The target is an antirestriction protein from Hyphomonadaceae, possibly a single domain of it.

Target sequence: MSTDIITARLIPLSEREGFLPKHAGGTFIRYEMLTYALMDNACESYGGGLWRFYELSNGGFFMAPDIEETLDLVWPDNFFEGSMSAEAAGIGISLMAQSQMAFIADSQRFSESFHKLRDYALDHTEAGVIFRFID

Starting minibinder sequence: DIDEEIREFFREALQNPDFRRLLRKMFRASFRSFLRIARERGGDDGLIEEIRAFLQMIAQGTATPDDFVEFYRRRFALYSVV

Structure prediction before any mutation:
């Protein structure tokens, strides 16, 4: 039947420096900048800023803008236009970034993290809009 | 070598005007968050001025790959003051 629920832990400030090297390895700067570029492309109103980092109980990870308001995203290649929370947008952007990094850098690492994040996103309250966004 | 990874990435990326615009957007918006963290964590005026100077280099398009290496080193110090 269903497996145990995958939980997300918000990374405290004291652990932030080690987070991306832990999950993205030696390519962490490329992953970080790819994430920002994807978000900037998807959201016209996106103005930059800090991101929250989340570690999943299954070993996956994602990051999301530290923004409380709903974001409007557009992704023409997927025929997507819709609204979602910053957390949901972060999950979608992180899935896209991990998918792209699997092709251009570290296939095994990022394929594994992608599938772990995808498993978490399937039970997210905004799963519908997330999966339409990354389609 | 982490420093060399950072240097090599920015050596290539800083030649792209679209990437420079993204950097200005990201670091301008992050400026207030960095200042808030520094003040809440007891950071001194020297650290705050270094952050301001780096953001000014980003805005002016004069930041070099070595400036980013130094910034990433100081990011740990900023968070560790807490």
């Amino acid at each position: 039947m269903s497996t145990d629920i995958i939980t997300a832990r918000l990374i405290p400030l004291s652990e932030r420096e080690g987070f991306l090297p832990k999950h993205a390895g030696g390519t962490f700067i490329r992953y970080e900048m790819l994430t920002y570029a994807l978000m900037d492309n998807a959201c016209e109103s996106y103005g930059g800023g800090l991101w929250r980092f989340y570690e999943l109980s299954n070993g996956g990870f994602f990051m999301a803008p530290d923004i409380e308001e709903t974001l409007d995203l557009v992704w023409p290649d997927n025929f997507f236009e819709g609204s979602m929370s910053a957390e949901a947008a972060g999950i979608g952007i992180s899935l896209m970034a991990q998918s792209q990094m699997a092709f251009i850098a570290d296939s095994q690492r990022f394929s594994e993290s992608f599938h772990k994040l995808r498993d978490y996103a399937l039970d997210h309250t905004e799963a519908g809009v997330i999966f339409r966004f990354i389609d | 070598d982490i420093d060399e990874e950072i240097r090599e990435f920015f050596r290539e990326a800083l030649q792209n005007p679209d990437f420079r615009r993204l950097l200005r957007k990201m670091f301008r918006a992050s400026f207030r968050s960095f200042l808030r963290i520094a003040r809440e964590r007891g950071g001194d005026d020297g650290l705050i001025e270094e952050i301001r100077a780096f953001l000014q280099m980003i805005a002016q398009g004069t930041a070099t790959p070595d400036d980013f290496v130094e910034f990433y080193r100081r990011r740990f110090a900023l968070y560790s003051v807490v």

Every structure described here, and every gain, loss or tie, is a computed estimate and not a measurement.

The first design changes the binder's serine 33 to alanine, leucine 47 to valine and tyrosine 79 to leucine. Ser33, in helix 2, rests against the target's Leu50; Leu47, in helix 3, has no lasting contact; and Tyr79, in helix 4, lies against the target's Arg16. The design is about level with the start by the score, so the start remains the running best. Ala33 still meets Leu50, suggesting that the hydroxyl is dispensable. Val47 stays clear of the target, and Leu79 only grazes its Leu13, Arg16 and Leu50.

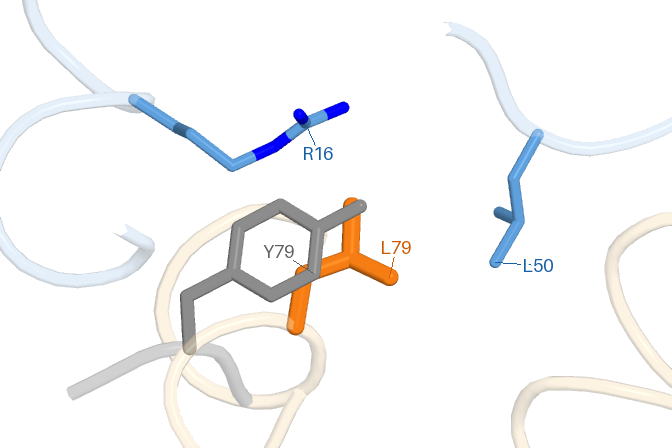
Tyrosine 79 to leucine near the target's Arg16 and Leu50, with the old binder laid onto the new pose and, as in all close-ups, the old side chain gray, the new one orange and target residues blue. Dashes in these pictures mark polar contacts in a single prediction; a bond that most other predictions lack is treated as absent in the text.

Next comes a single change, glycine 43 to alanine, in a binder loop with no lasting target contact. It outperforms the start in silico and becomes the running best. Ala43 makes no contact either, so the interface does not explain the gain. Alanine allows fewer backbone conformations than glycine and may steady the loop.

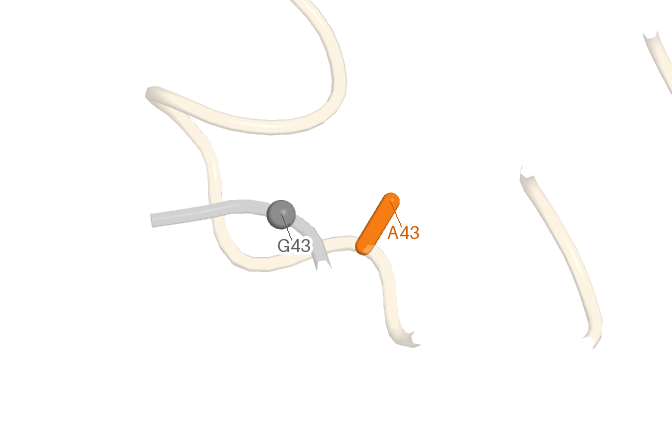
Glycine 43 to alanine, with no target residue close enough to be drawn.

Isoleucine 58 to leucine is paired with serine 80 to glutamate. Ile58, in helix 3, is off the interface, while Ser80, in helix 4, brushes the target's Glu17. This design is far inferior by the score and is set aside. Neither new residue holds a target contact. A carboxylate near Glu17 could be repelled, or Leu58 could disturb the binder's own packing, but the two effects cannot be separated.

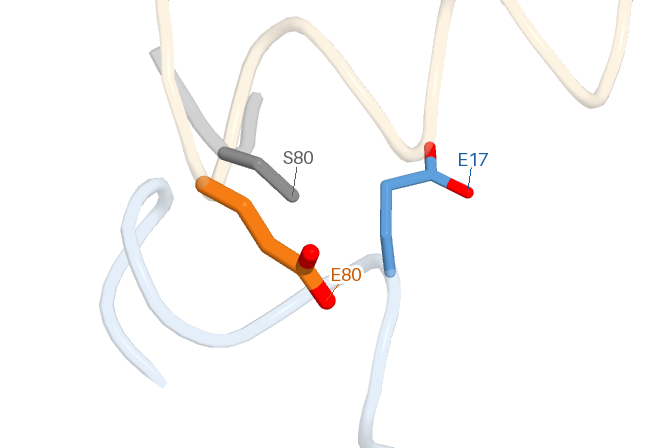
Serine 80 to glutamate near the target's Glu17.

The following design changes isoleucine 2 to asparagine and serine 30 to threonine. Ile2, in helix 1, leans on the target's Phe28, and Ser30, in helix 2, hydrogen-bonds to the backbone of the target's Gly49. The pair underperforms the running best in silico and is dropped. Asn2 keeps the contact with Phe28, but Thr30 only skims Gly49 and Leu50. The missing hydrogen bond may account for some of the loss.

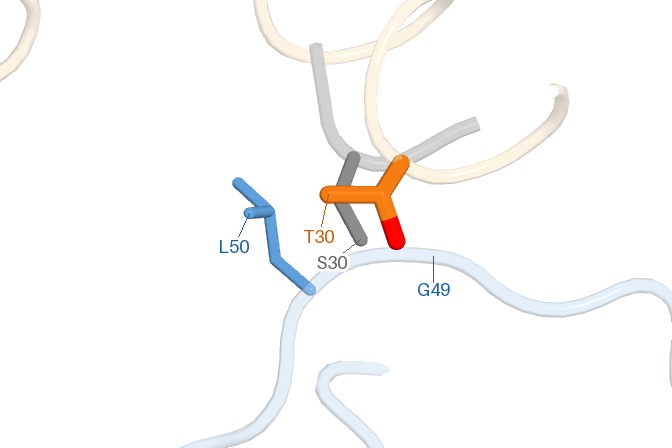
Serine 30 to threonine beside the target's Gly49 and Leu50.

Serine 30 to threonine is then combined with glutamate 5 to aspartate. Ser30 has its bond to the target's Gly49, and Glu5, in helix 1, forms a salt bridge with the target's Arg30. By the score the result is inferior, leaving the running best in place. Thr30 rests on Gly49 without bonding to it. Asp5 makes only glancing contact with the target's Gly26, probably because it is a methylene too short to keep the bridge.

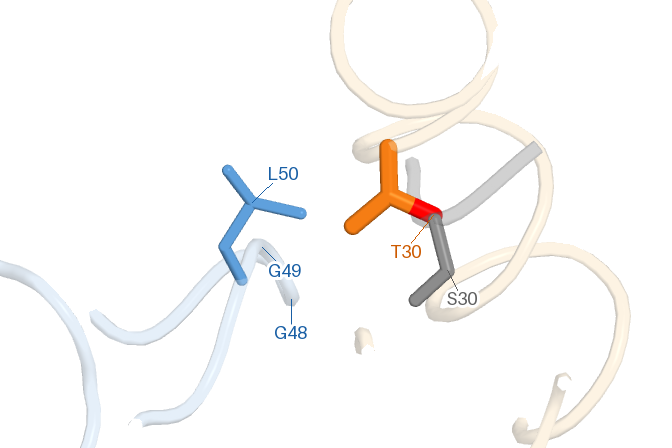
Serine 30 to threonine beside the target's Gly48, Gly49 and Leu50.

Another design joins leucine 22 to phenylalanine with serine 30 to threonine. Leu22, in helix 2, sits against the target's helical residues Tyr36, Ala37 and Asp40, while Ser30 bonds to its Gly49. The combination underperforms by a wide margin in silico and is not kept. Phe22 retains Tyr36 and Ala37 but not Asp40, and Thr30 again lacks the hydrogen bond. The binder's Lys25 loses the target's Tyr46 backbone and Gly47, its Met26 trades the target's Gly48 for Asp40, and its Ile37 reaches the target's Leu50. This pattern suggests that helix 2 has shifted along the target's glycine-rich loop.

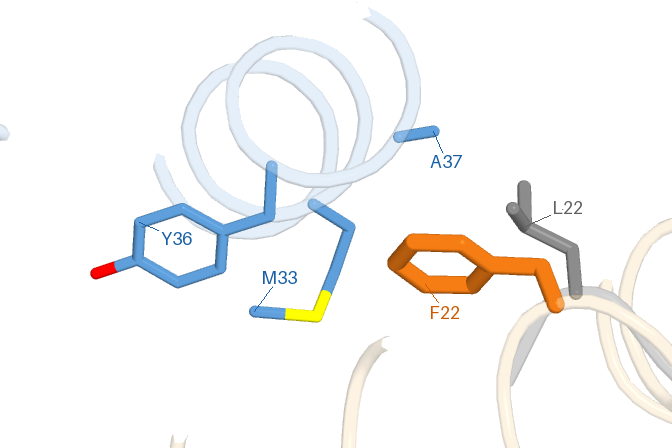
Leucine 22 to phenylalanine near the target's Met33, Tyr36 and Ala37, with the old binder laid onto the new pose.

Serine 30 to threonine now comes with arginine 73 to leucine and alanine 77 to arginine, both in helix 4. Ser30 bonds to the target's Gly49, Arg73 has no lasting contact, and Ala77 grazes the target's Glu17. The design is superior by the score, and all three changes enter the running best. Here Thr30 keeps the backbone bond and also touches the target's Leu50. Leu73 and Arg77 stay off the target, while the binder's Leu23 and Phe76 gain the target's Met33 and Arg16, respectively. Threonine seems to suit this site when its surroundings let the hydroxyl reach the backbone, though no one change can be credited.

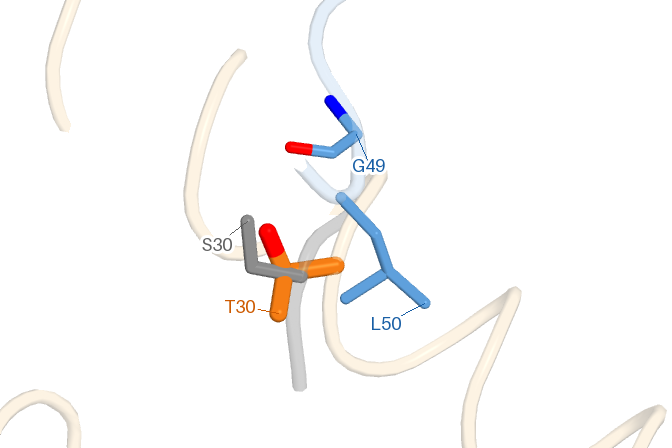
Serine 30 to threonine next to the target's Gly49 and Leu50.

The next changes are leucine 23 to alanine, lysine 25 to leucine and tyrosine 72 to phenylalanine. On helix 2, Leu23 touches the target's Met33, and Lys25 forms a salt bridge with its Asp40, bonds to its Tyr46 backbone and lies along its Gly47. On helix 4, Tyr72 covers the target's Phe28, Ile29, Glu32 and Met33 and hydrogen-bonds to Glu32. Far inferior by the score, this design is discarded. No reliable binding arrangement is predicted, so new contacts cannot be read. Removing nonpolar bulk, a positive charge and a hydroxyl together probably takes away too much.

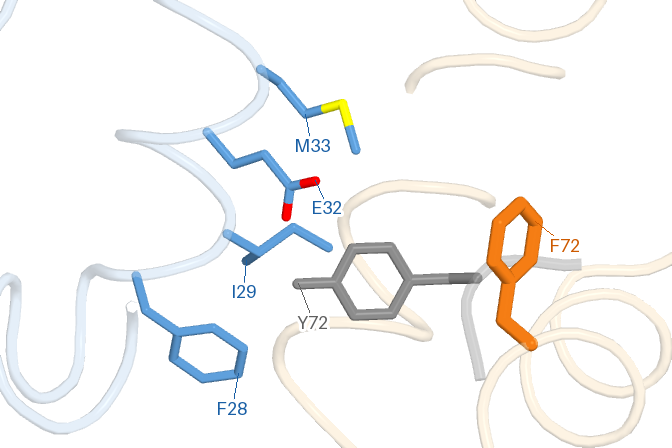
Tyrosine 72 to phenylalanine near the target's Phe28, Ile29, Glu32 and Met33, with the variant laid onto the earlier design's pose.

Isoleucine 2 to asparagine returns, with phenylalanine 54 to tyrosine. Ile2 touches the target's Phe28, whereas Phe54, in helix 3, is away from the interface. This pair outperforms the running best in silico and replaces it. Asn2 still meets Phe28 and Tyr54 has no target partner, so the contacts leave the gain unexplained. Position 2 apparently tolerates a polar side chain.

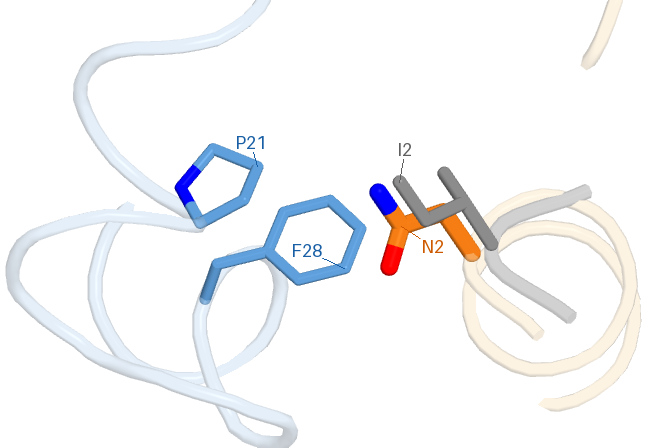
Isoleucine 2 to asparagine near the target's Pro21 and Phe28.

A further design changes asparagine 2 to threonine, glutamate 5 to alanine and phenylalanine 76 to tryptophan. Asn2 and Glu5 both touch the target's Phe28, Glu5 also pairs with its Arg30, and Phe76 rests on its Arg16 and Glu17. The design is inferior by the score and goes no further. Thr2 keeps Phe28, and Trp76 extends to the target's Phe53 while holding Arg16 and Glu17. The binder's Arg75 gains a hydrogen bond to the target's Tyr36, but Thr30 leaves the target's Leu50 and Ala5 touches nothing. As with aspartate, shortening residue 5 may cost useful reach.

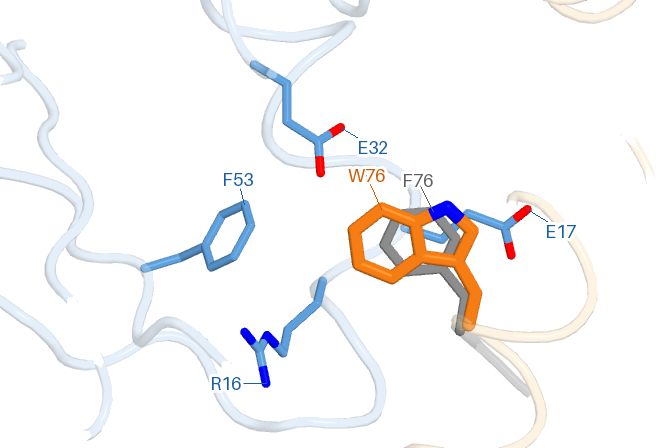
Phenylalanine 76 to tryptophan among the target's Arg16, Glu17, Glu32 and Phe53.

Leucine 22 to glutamate is tried with phenylalanine 76 to leucine. Leu22 lies on the target's Tyr36, Ala37 and Asp40, and Phe76 on its Arg16 and Glu17. In silico the design underperforms severely, and the running best stands. The prediction settles on no dependable placement of the binder. A carboxylate on a largely nonpolar patch beside Asp40 is a plausible cause, although losing the ring at 76 may also matter.

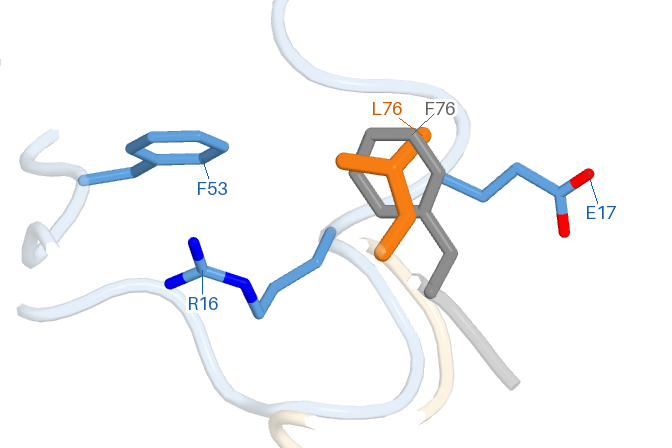
Phenylalanine 76 to leucine near the target's Arg16, Glu17 and Phe53.

Leucine 22 to phenylalanine appears again, now with alanine 59 to glycine. Leu22 contacts the target's Tyr36, Ala37 and Asp40; Ala59, in helix 3, has no lasting contact. The score finds this design superior, making it the running best. Phe22 keeps all of leucine's partners, Asp40 included, and Gly59 stays off the target, although Lys25 gives up its bond to the target's Tyr46 backbone. The broad ring may cover this patch well, but its earlier showing implies that its value depends on the rest of the binder.

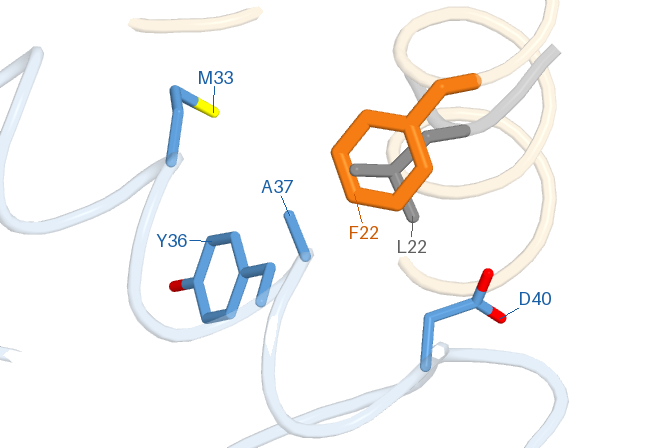
Leucine 22 to phenylalanine against the target's Met33, Tyr36, Ala37 and Asp40.

The next design changes alanine 29 to glycine, serine 33 to alanine and arginine 74 to alanine. On helix 2, Ala29 touches the target's Gly48 and Ser33 its Leu50, while Arg74, on helix 4, has no steady partner. The design outperforms the running best in silico, and its changes are carried forward. Gly29 lightly skirts the target's Gly47, Gly48 and Gly49, Ala33 holds Leu50, and Ala74 makes no contact. Thr30 now both rests on and bonds to Gly49, and Met26 gains the target's Asp40, though Lys25 loses Gly47 and Tyr72 loses the target's Phe28. Less bulk may let helix 2 settle against the loop, but no change is isolated.

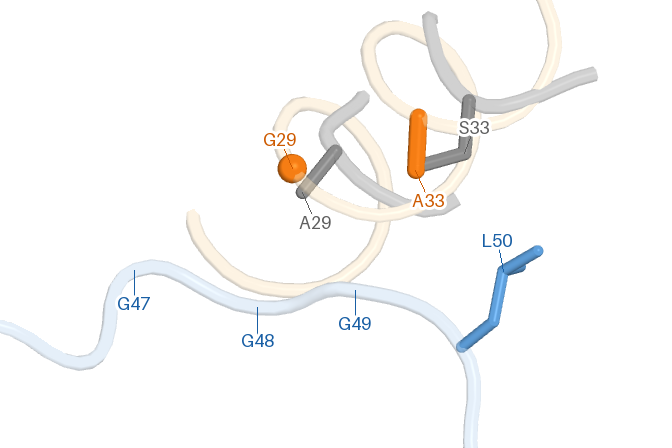
Alanine 29 to glycine and serine 33 to alanine along the target's Gly47, Gly48, Gly49 and Leu50.

Glycine 29 to tyrosine is coupled with tyrosine 79 to glutamine. Gly29 just brushes the target's glycine-rich loop. Tyr79 by now lies against the target's Leu13, Arg16 and Leu50 and hydrogen-bonds to Arg16 and the Trp51 backbone. The pair is inferior by the score and is left behind. Gln79 retains only Arg16, hydrogen bond included. Tyr29 presses on the target's Gly47 through Gly49, but the binder's Met26, Thr30 and Ala33 lose their packing against Asp40, Gly49 and Leu50, respectively. The new ring may prop the helix away from the target.

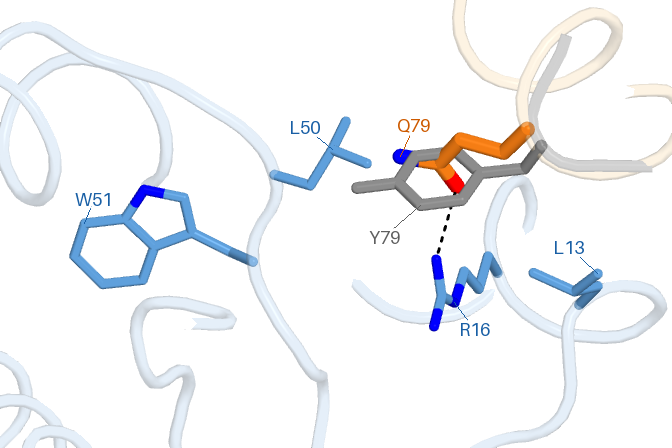
Tyrosine 79 to glutamine near the target's Leu13, Arg16, Leu50 and Trp51.

Glutamate 5 to serine comes with phenylalanine 22 to valine. Glu5 at this stage touches the target's Phe28, and Phe22 spans its Tyr36, Ala37 and Asp40. This design underperforms heavily in silico and is dropped. Ser5 has no lasting contact and Val22 misses Ala37. The binder's Phe19 picks up the target's Met33 and Ala37, and its Arg21 pairs with Asp40, but Met26, Thr30 and Tyr72 each lose packing. Valine, short and less suited to a helix, probably fills the site poorly, and the shorter residue 5 may add to the cost.

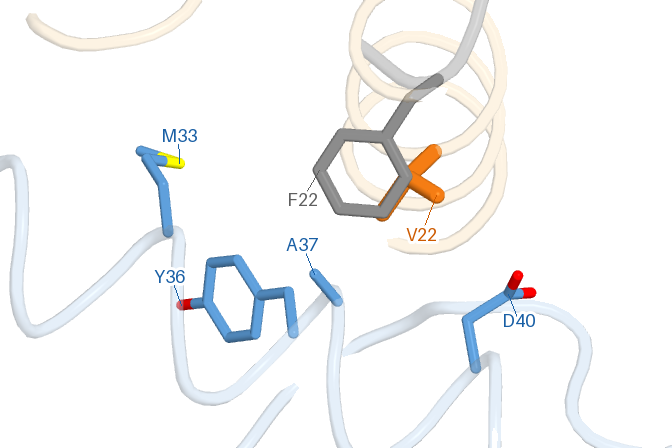
Phenylalanine 22 to valine near the target's Met33, Tyr36, Ala37 and Asp40.

Alanine 33 to valine is made alone, where Ala33 meets the target's Leu50. The score shows essentially no difference, so the running best keeps alanine. Val33 touches the same leucine, as serine and alanine do, which suggests that this site accepts various small side chains.

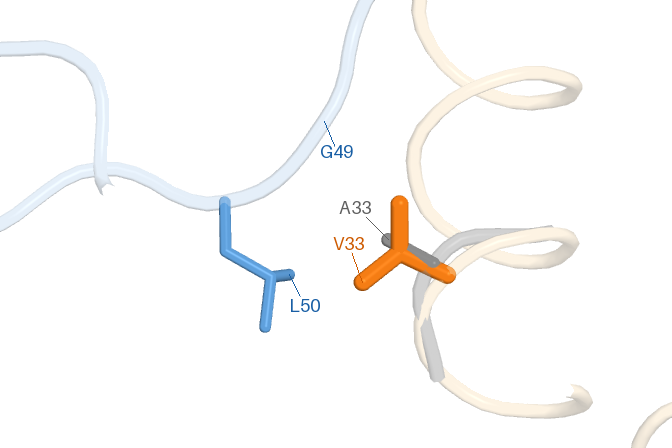
Alanine 33 to valine beside the target's Gly49 and Leu50.

Phenylalanine 22 to tyrosine is combined with phenylalanine 34 to methionine, both in helix 2. Phe22 covers the target's Tyr36, Ala37 and Asp40, and Phe34 touches its Leu50. By the score this design is greatly inferior, and it is not adopted. Tyr22 hydrogen-bonds to the backbone of Tyr36 and Ala37 and lies against Ala37 and Asp40, while Met34 keeps Leu50. Farther off, the binder's Tyr79 exchanges its bonds to the target's Arg16 and Trp51 for one to Asp66. Accommodating the added hydroxyl may displace the binder, though the methionine could also be responsible.

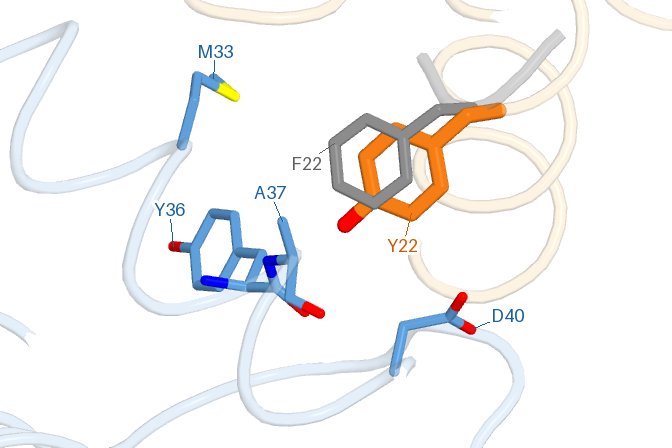
Phenylalanine 22 to tyrosine near the target's Met33, Tyr36, Ala37 and Asp40.

The best design overall is the one that introduces Gly29, Ala33 and Ala74, and it also inherits Asn2, Phe22, Thr30, Ala43, Tyr54, Gly59, Leu73 and Arg77. It is far superior to the start by the score, and its interface is predicted with confidence.

Final minibinder sequence: DNDEEIREFFREALQNPDFRRFLRKMFRGTFRAFLRIARERGADDGLIEEIRAYLQMIGQGTATPDDFVEFYLARFRLYSVV

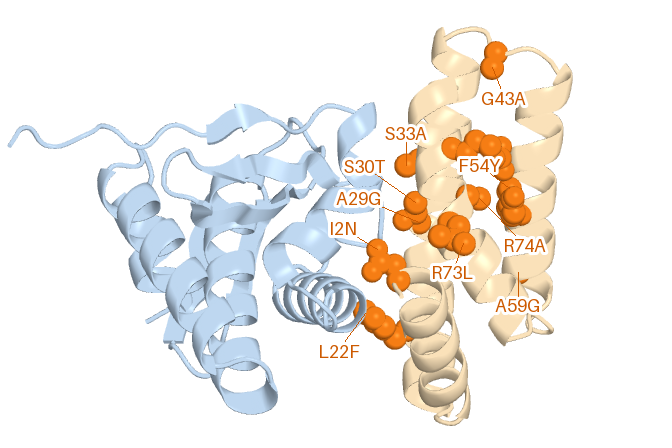
The whole final complex, with the target pale blue, the binder pale orange and side chains that differ from the start as orange spheres.

The predictions favor a binder that engages this target with helices 1, 2 and 4. On helix 1, Ile6, Phe9 and Phe10 supply nonpolar surface to the patch formed by the target's Phe28, Ile29, Arg30 and Met33, and Glu12 pairs with Arg30. Position 2 can be polar. Position 5 fares best as glutamate, since every design that shortens it ranks lower, though always alongside other changes.

On helix 2, the predictions favor a sizable nonpolar residue at 22, leucine or in the right setting phenylalanine, against the target's Tyr36 and Ala37. Lys25 answers the charge of the target's Asp40, and Met26 lies between its Tyr36 and the glycine-rich loop. That loop appears to suit a very small residue at 29 and a hydroxyl at 30 that reaches the Gly49 backbone, with a small side chain at 33 and Phe34 against the target's Leu50.

On helix 4, the favored designs retain Tyr72 and Arg75 for the target's Glu32, Phe76 for its Arg16 and Glu17, and Tyr79 for its Leu13, Arg16, Leu50 and Trp51 backbone, although leucine at 79 is tolerated in an early design. With the caution that these changes all come in combinations, the predictions argue against acidic residues facing the target's Asp40 or Glu17, valine or tyrosine at 22, a bulky ring at 29, and stripping Leu23, Lys25 and Tyr72 of their interacting groups together.